# Designing a minibinder against the DNA mimic protein DMP19

The target was the DNA mimic protein DMP19 C-terminal domain-containing protein, of which the sequence shown may be one domain.

Target sequence: MNKLQEELQQLLPLDQFDSMSGEEVVGSVAMDLYRAEFATIRECGPELPQVLRDTILIIDLDTELSMSGITGFLENLSGRFLGETTEAMQRIGNDADAEILKNIQHMLSESGVTPEQLRENVNALSEQDVTTTLNTHGQQIHEVLQRVELEAGNLSMQSDNEEVFELLYQYVDTNKDRLKQELEHLLSNSI

Starting binder sequence: RRRRRRFPDLKDEVMERKLELQMEELEERGVDPAKVVLYLLDSNVNPEVMELIIEVYEKYLKKR

Here is the predicted structure of the unmutated complex.
């Protein structure tokens, strides 16, 4: 059994899975997602069942927005997943926020701003540097991020994330059998 | 309904774990976590989140 399979068994034990609601599945993922023992799950997005990946992406967006807004999300390598997060938002039925995230993607693309460059700029800060976005990224990127922050201010997830998570719970409930089948398949491919 | 675990009720714990993960990653890279904490506090307007960030950083300092 490889590392991903071991982590998946710990995160969502199949013998407990049938008795869990979608809300309980989301809660279990949220509690453990950032623990050190789940690093492979955080890194192996394409190998995960779609429902689990979407759950992780929505939790991560909410967490980053709460910590430091959309700029923090973009700077913390989570921004590499902005496109996937947009699609996850569409799959759970939050078309309004998905459109806002698409607009943000277009703003970044038109300006040549990438999540990798944002992260490199943050990593290059020295002990004596002023930690503003202007000093971290320079004038051009700072102005793009200001426009991005204005657009992100329209996200329903920032003003009332309870409604977004109700959509996620229903999405997981509706797709629970598919998620279980995909987990069983992944765990059977130990060779 | 009121017996169910909901993600909004878990949010502080989730944020705490992500902040702890970030502090550990920065320490492994030789970056002073205080600079990231100051950056997060400067960009945040929510007093409850700011208090949580400070509490996580204080726990980090005690472990060193």
């Amino acid at each position: 059994m490889n590392k991903l399979q071991e982590e998946l068994q710990q995160l969502l034990p199949l013998d407990q899975f049938d008795s869990m609601s979608g809300e309980e599945v989301v809660g279990s993922v949220a509690m453990d997602l950032y623990r050190a023992e789940f690093a492979t799950i955080r890194e192996c997005g394409p190998e995960l069942p779609q429902v689990l990946r979407d759950t992780i992406l929505i939790i991560d967006l909410d967490t980053e927005l709460s910590m430091s807004g959309i700029t923090g999300f973009l700077e913390n390598l989570s921004g590499r997943f902005l496109g996937e997060t947009t699609e996850a938002m569409q799959r759970i039925g939050n078309d309004a926020d998905a459109e806002i995230l698409k607009n943000i993607q277009h703003m970044l693309s038109e300006s040549g701003v990438t999540p990798e460059q944002l992260r490199e700029n943050v990593n290059a800060l020295s002990e004596q540097d002023v930690t503003t976005t202007l000093n971290t990224h320079g004038q051009q990127i700072h102005e793009v991020l200001q426009r991005v922050e204005l657009e992100a201010g329209n996200l329903s997830m920032q003003s009332d994330n309870e409604e977004v998570f109700e959509l996620l719970y229903q999405y997981v409930d509706t797709n629970k059998d598919r998620l279980k089948q995909e987990l069983e398949h992944l765990l059977s491919n130990s060779i | 309904r009121r017996r169910r675990r909901r993600f909004p009720d878990l949010k502080d714990e989730v944020m705490e774990r992500k902040l702890e993960l970030q502090m550990e990653e920065l320490e492994e890279r030789g970056v002073d976590p205080a600079k990231v904490v100051l950056y997060l506090l400067d960009s945040n307007v929510n007093p409850e989140v700011m208090e949580l960030i400070i509490e996580v950083y204080e726990k980090y300092l005690k472990k060193r």

All structures and outcomes described here were computed, and no affinity was measured.

Mutant 1. Changing arginine 17 to alanine, in the binder's first helix, was predicted to be harmless. Arg17 had lain against the target's Met31 and hydrogen-bonded to its backbone, but it had also held a positive charge near the target's Arg35. Alanine gave up all of this and only grazed the target's Tyr34. The lost contacts and the relief from repulsion may have roughly cancelled. The starting design remained the baseline.

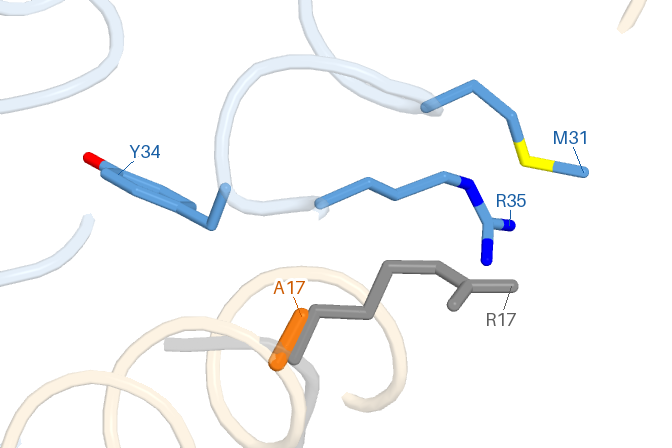
Arginine 17 to alanine beside the target's Met31, Tyr34 and Arg35, with the old side chain in gray, the new one in orange and target residues in blue. In every panel, a dashed line is a polar contact in that particular model; the discussion ignores those that don't recur across predictions.

Mutant 2. Changing serine 43 to arginine, in the second helix, made the modelled interaction much stronger. The short serine had hardly reached the target's Ser68. Arginine packed against that residue, formed a salt bridge with the target's Glu75, and hydrogen-bonded to Thr136 and the backbone of Thr131. A long, positive side chain with several hydrogen-bond donors suits such an acidic, oxygen-rich patch, which probably explains the gain. Elsewhere, the binder's Glu25 paired with the target's Arg119, while the binder's Lys35 lost some contacts. This mutant became the baseline.

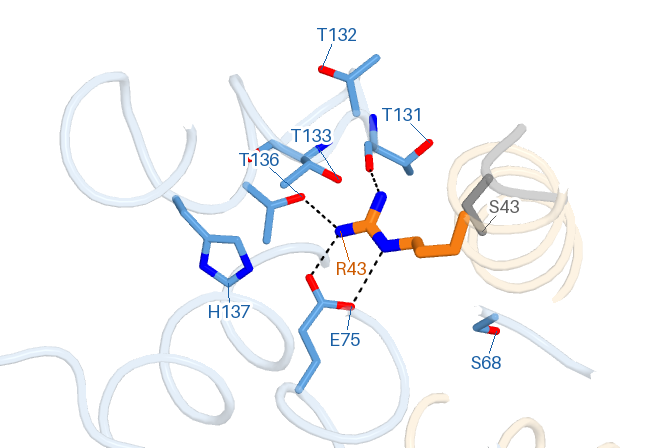
Serine 43 to arginine, with the target's Ser68, Glu75, Thr131, Thr136 and nearby residues.

Mutant 3. Changing valine 45 to lysine, in the loop after the second helix, was predicted to weaken binding. Valine had made no consistent contact, and lysine only brushed the target's Met67 and Glu149, without forming a salt bridge. The binder's Lys18 lost a hydrogen bond to the target's Ser78, and the binder's Val31 came away from Leu125 and Ser126. The local contacts did not explain the result, although a shift in the binder's position might. Val45 stayed.

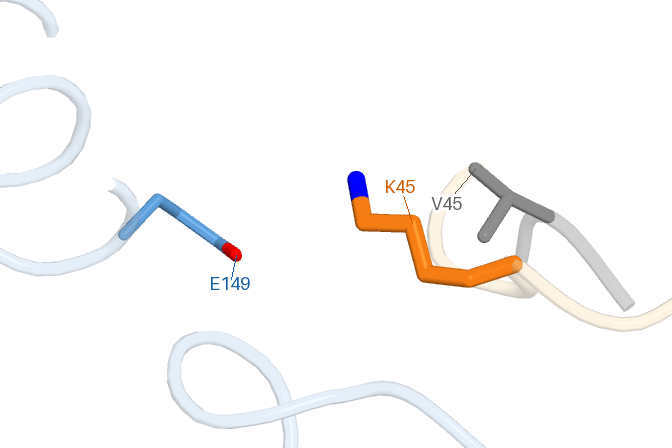
Valine 45 to lysine, with the target's Glu149.

Mutant 4. With arginine 6 changed to isoleucine, arginine 17 to leucine and aspartate 42 to glutamate, the design was expected to be a much weaker binder. In the N-terminal loop, Ile6 could not keep arginine's salt bridge to the target's Glu23. Leu17 still packed against the target's Arg35 but lost the hydrogen bond to the Met31 backbone. In the second helix, Asp42 had hydrogen-bonded to the target's Thr131 and the Thr132 backbone, whereas the longer glutamate merely rested on Thr131. Each mutation removed polar contacts, so none could be singled out as the cause. All three were discarded.

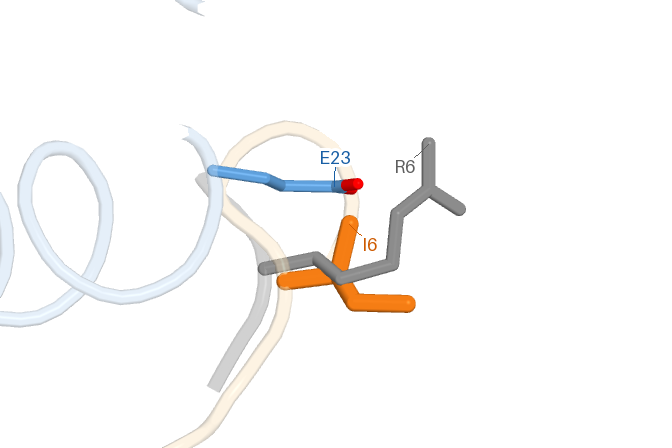
Arginine 6 to isoleucine, with the target's Glu23.

Mutant 5. The modelled interaction got weaker on changing asparagine 44 to glutamine, in the loop following the second helix. Asparagine had sat at the fringe of the target's Ser66 and Met67, and the longer glutamine reached the Ser66 backbone with a hydrogen bond. However, the binder's Glu25, Arg29 and Val31 lost contacts with the target's Arg119, Asn123 and Leu125, respectively. A new hydrogen bond was therefore no guarantee of improvement. The baseline kept Asn44.

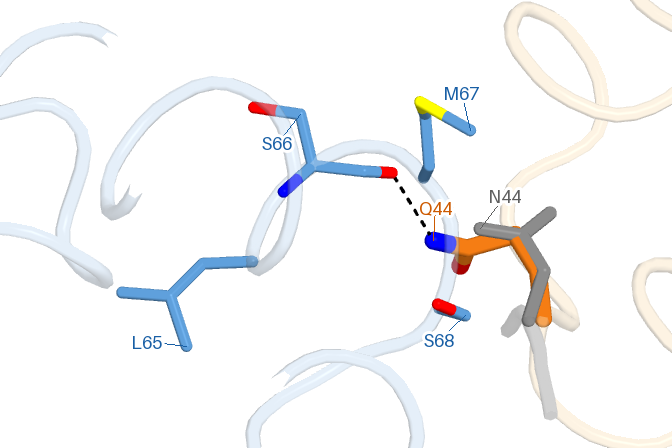
Asparagine 44 to glutamine, with the target's Leu65, Ser66, Met67 and Ser68.

Mutant 6. Changing leucine 40 to valine, in the second helix, left predicted binding about the same. Leucine had only skimmed the target's Ser68, and valine was similarly marginal near Met67 and Ser68, so little packing seemed to be at stake. The contacts with the target's Arg119, Asn123 and Leu125 that vanished in mutant 5 vanished here too, without a penalty, making them a doubtful explanation for that earlier result. Leu40 was retained.

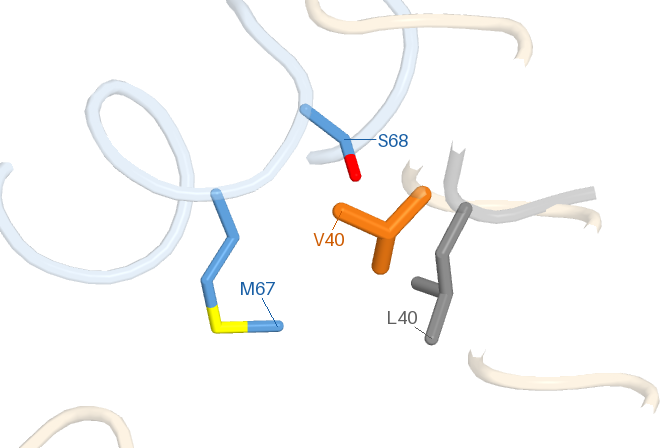
Leucine 40 to valine, with the target's Met67 and Ser68.

Mutant 7. Changing arginine 3 to asparagine, leucine 21 to aspartate and lysine 35 to proline was, in combination, predicted to be harmless. Position 3, in the N-terminal loop, had no lasting contact before or after. In the first helix, Asp21 traded leucine's packing on the target's Tyr34 for a salt bridge with its Arg42. In the second helix, Pro35 lost lysine's hydrogen bonds to the target's backbone at Leu125 and Gln128, but packed against Leu125 and Ser126. Gains may have offset losses, or these positions may simply have been tolerant. The baseline did not change.

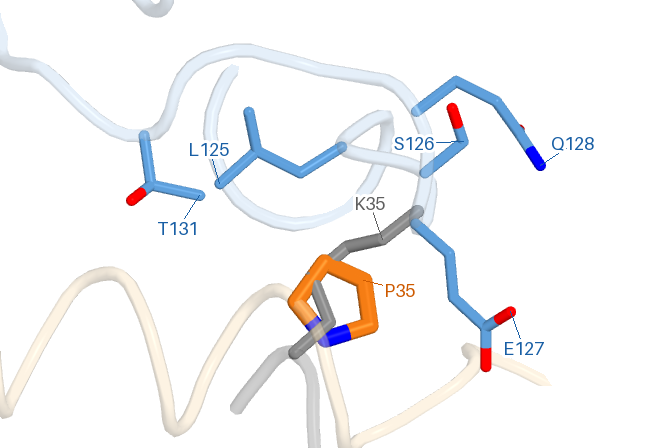
Lysine 35 to proline, with the target's Leu125, Ser126, Glu127, Gln128 and Thr131.

Mutant 8. Changing leucine 10 to alanine, lysine 18 to isoleucine and arginine 29 to isoleucine, all in the first helix, was predicted to be very harmful. The complex could no longer be modelled reliably, so only the old contacts were informative. Leu10 had covered the target's Gly27 and Met31. Lys18 had formed salt bridges with the target's Asp60 and Glu64 and a hydrogen bond with Ser78, while Arg29 had rested on Asn123, close to the like-charged Arg119. Lost packing and lost charge pairing were both plausible causes, but this mutant could not separate them. It was set aside.

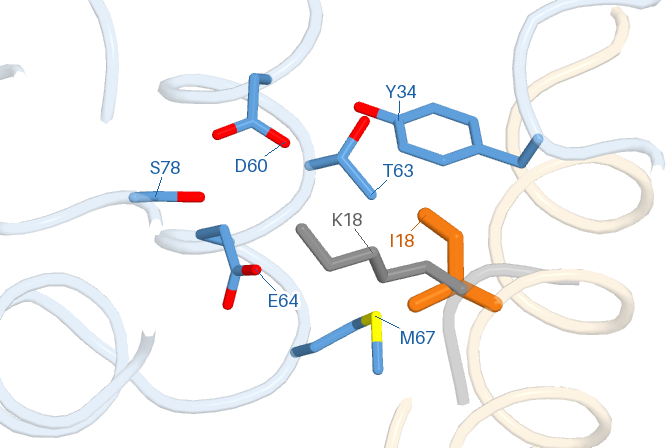
Lysine 18 to isoleucine, with the target's Tyr34, Asp60, Thr63, Glu64, Met67 and Ser78.

Mutant 9. Changing arginine 3 to isoleucine made the modelled interaction neither stronger nor weaker. Neither side chain engaged the target consistently from this spot in the N-terminal loop. Some distant contacts rearranged, notably around the binder's Lys35, with no net effect. Along with mutant 7, this suggested that position 3 lay outside the working interface. Arg3 stayed.

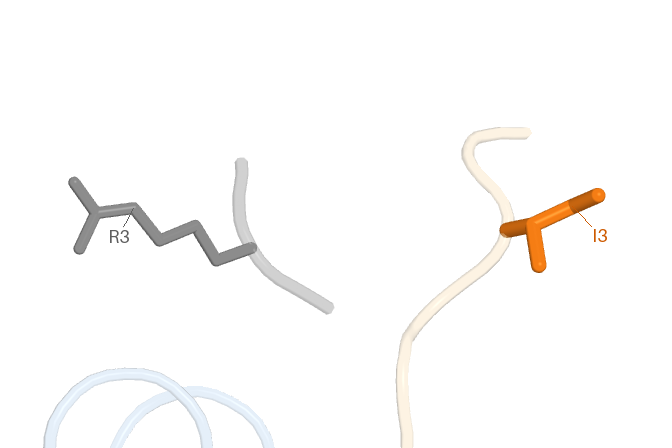
Arginine 3 to isoleucine, with the old binder laid onto the new pose and no target residue near enough to draw.

Mutant 10. Changing arginine 17 to asparagine was predicted to strengthen binding. The neutral amide kept the hydrogen bond to the backbone of the target's Met31, while the packing against Arg35 and the repulsion from it disappeared. Alanine, on the earlier baseline, and leucine, in a triple mutant, had also removed the charge, but both had lost the hydrogen bond. The likely advantage of asparagine was that it shed the charge and kept the bond. This mutant, carrying Arg43 and Asn17, became the baseline.

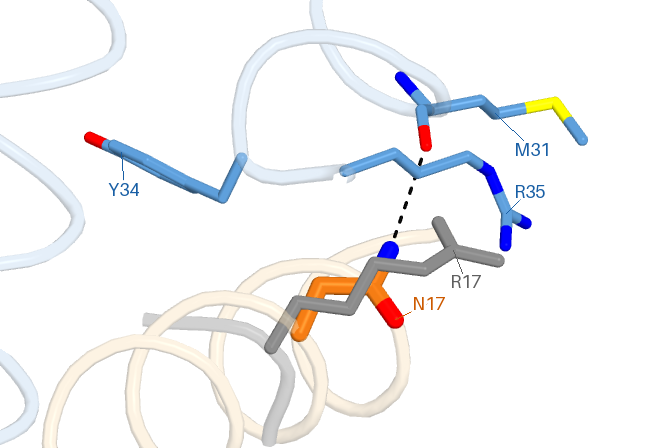
Arginine 17 to asparagine, with the target's Met31, Tyr34 and Arg35.

Mutant 11. When the change of lysine 18 to isoleucine was made alone, the modelled interaction got much weaker. Isoleucine still packed against the target's Tyr34, Thr63 and Met67, but the salt bridges to Asp60 and Glu64 were gone. Lysine offers both a greasy stem and a charged tip, and isoleucine could imitate only the stem, probably leaving the acidic residues without a partner. This mutation could account for much of the loss in mutant 8, though that did not clear the other two. Lys18 was kept.

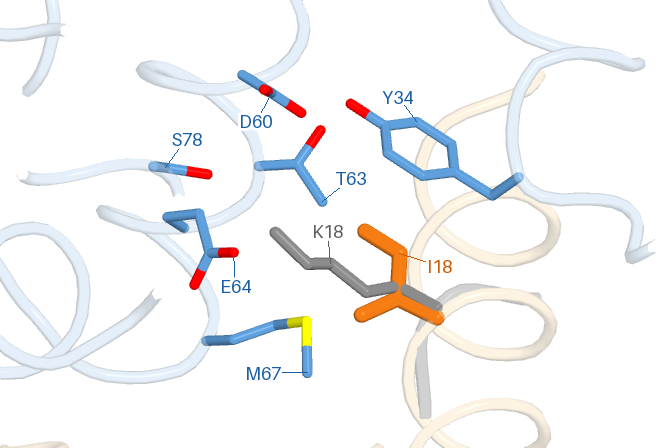
Lysine 18 to isoleucine as a single mutation, with the target's Tyr34, Asp60, Thr63, Glu64, Met67 and Ser78.

Mutant 12. Changing leucine 21 to methionine, in the first helix, had no appreciable effect on predicted binding. Both side chains lay against the target's Tyr34 and Arg42. They are hydrophobic and similar in size, so methionine apparently did the same job. The baseline kept Leu21.

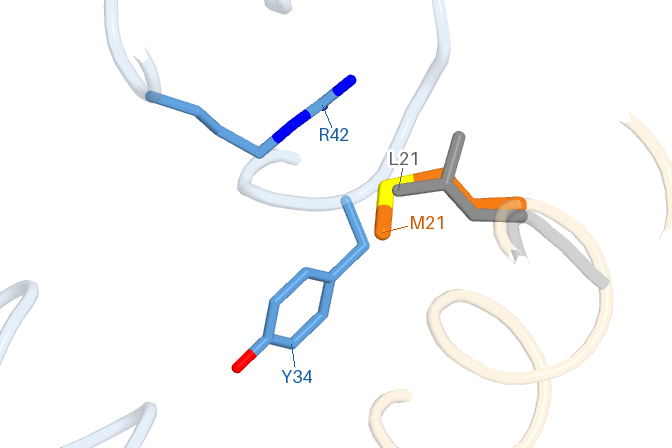
Leucine 21 to methionine, with the target's Tyr34 and Arg42.

Mutant 13. Changing methionine 15 to histidine, also in the first helix, gave what was expected to be a weaker binder. Methionine had packed against the target's Ser66 and Met67. Histidine kept Met67 but exchanged Ser66 for Thr63. Its rigid, more polar ring may have fitted this surface less well than a flexible hydrophobic chain, and contacts gained elsewhere did not compensate. Met15 remained.

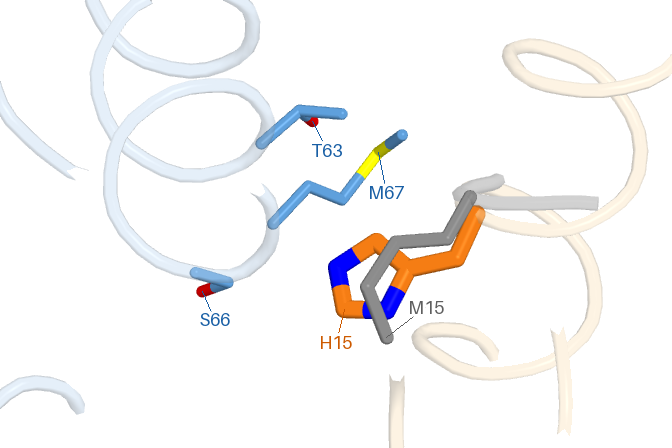
Methionine 15 to histidine, with the target's Thr63, Ser66 and Met67.

Mutant 14. Changing leucine 38 to glutamate, in the second helix, was predicted to be harmful. Leucine had made only slight contact with the target's Thr131, and glutamate packed against it more fully, so packing did not explain the loss. One possibility was that the new negative charge was unwelcome near the target's Asp129. The binder's Lys35 also shifted its hydrogen bonds along that stretch of target backbone. The mutation was dropped.

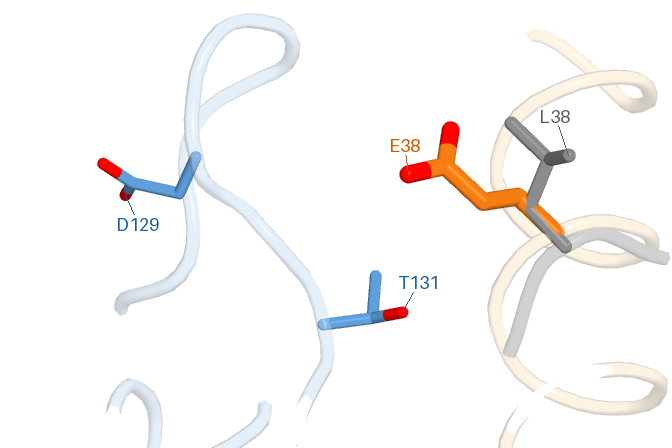
Leucine 38 to glutamate, with the target's Asp129 and Thr131.

Mutant 15. Changing arginine 6 to lysine, glutamine 22 to leucine and aspartate 42 to asparagine weakened the modelled interaction. Lys6 formed a salt bridge with the target's Glu23, where arginine had only packed in this baseline. In the first helix, Gln22 had lightly touched the target's Met67 and Asn76, and leucine grazed only Met67. Asn42 kept aspartate's contacts with the target's Thr131 and added a hydrogen bond to its backbone. These contacts did not account for the decline, and no single mutation could be blamed. None was carried forward.

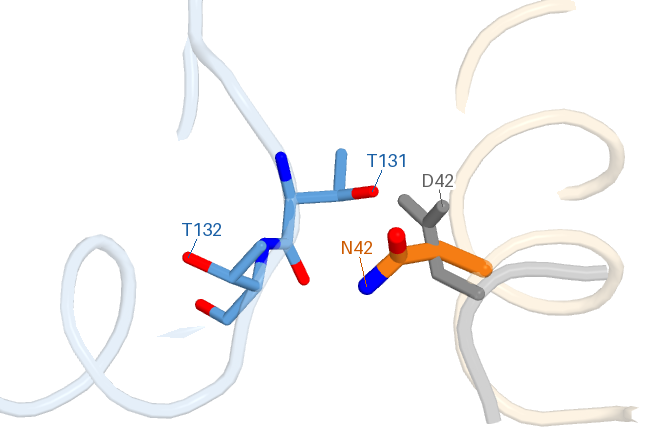
Aspartate 42 to asparagine, with the target's Thr131 and Thr132.

Mutant 16. Together, changing phenylalanine 7 to tyrosine, leucine 19 to tyrosine and valine 49 to alanine was predicted to be helpful. In the first helix, Tyr7 kept the ring's packing on the target's Ala30, Asp62 and Phe165, lost Ile59, and gained a hydrogen bond to Asp62. Tyr19 settled against the target's Met67, which leucine had scarcely reached. In the third helix, Ala49 gave up valine's faint contacts with Ser66 and Met67. Either tyrosine could have contributed, but neither was tested alone. The binder's Asn17 also lost its hydrogen bond to Met31, so that bond was apparently dispensable here. All three mutations entered the baseline.

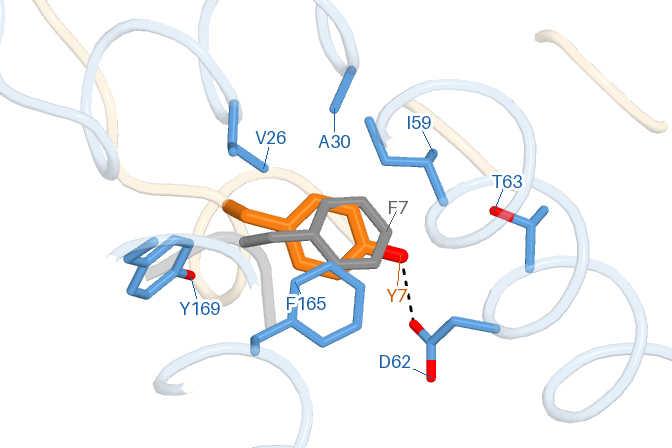
Phenylalanine 7 to tyrosine, with the target's Ala30, Ile59, Asp62, Phe165 and nearby residues.

Mutant 16 was the best design overall, carrying Tyr7, Asn17, Tyr19, Arg43 and Ala49. It was expected to be a much stronger binder than the starting design, and its interface was modelled with confidence.

Final binder sequence: RRRRRRYPDLKDEVMENKYELQMEELEERGVDPAKVVLYLLDRNVNPEAMELIIEVYEKYLKKR

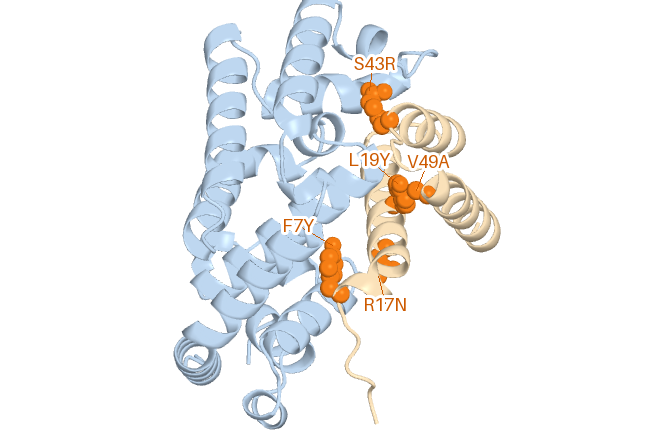
The final complex, with the target in pale blue, the binder in pale orange and the side chains that differ from the start as orange spheres.

Above all, the predictions favored long, positive side chains facing the target's acidic patches: Lys18 at Asp60 and Glu64, and Arg43 at Glu75 and the nearby threonines. Near the target's Arg35, they favored a small, neutral, polar residue at binder position 17, and against its Ser66 and Met67 they preferred methionine to histidine at position 15. Tyrosines at binder positions 7 and 19 were supported only jointly with Ala49. The binder's Leu10, Lys11, Val14 and Tyr39 also lined the final interface, but none was tested alone, while positions 3, 21 and 40 tolerated the substitutions tried.

The main thing the predictions argued against was replacing the charge at binder position 18 with hydrophobic bulk. They also disfavored glutamate at 38, glutamine at 44 and lysine at 45, and both mutants that altered Arg6 and Asp42 were predicted to bind more weakly.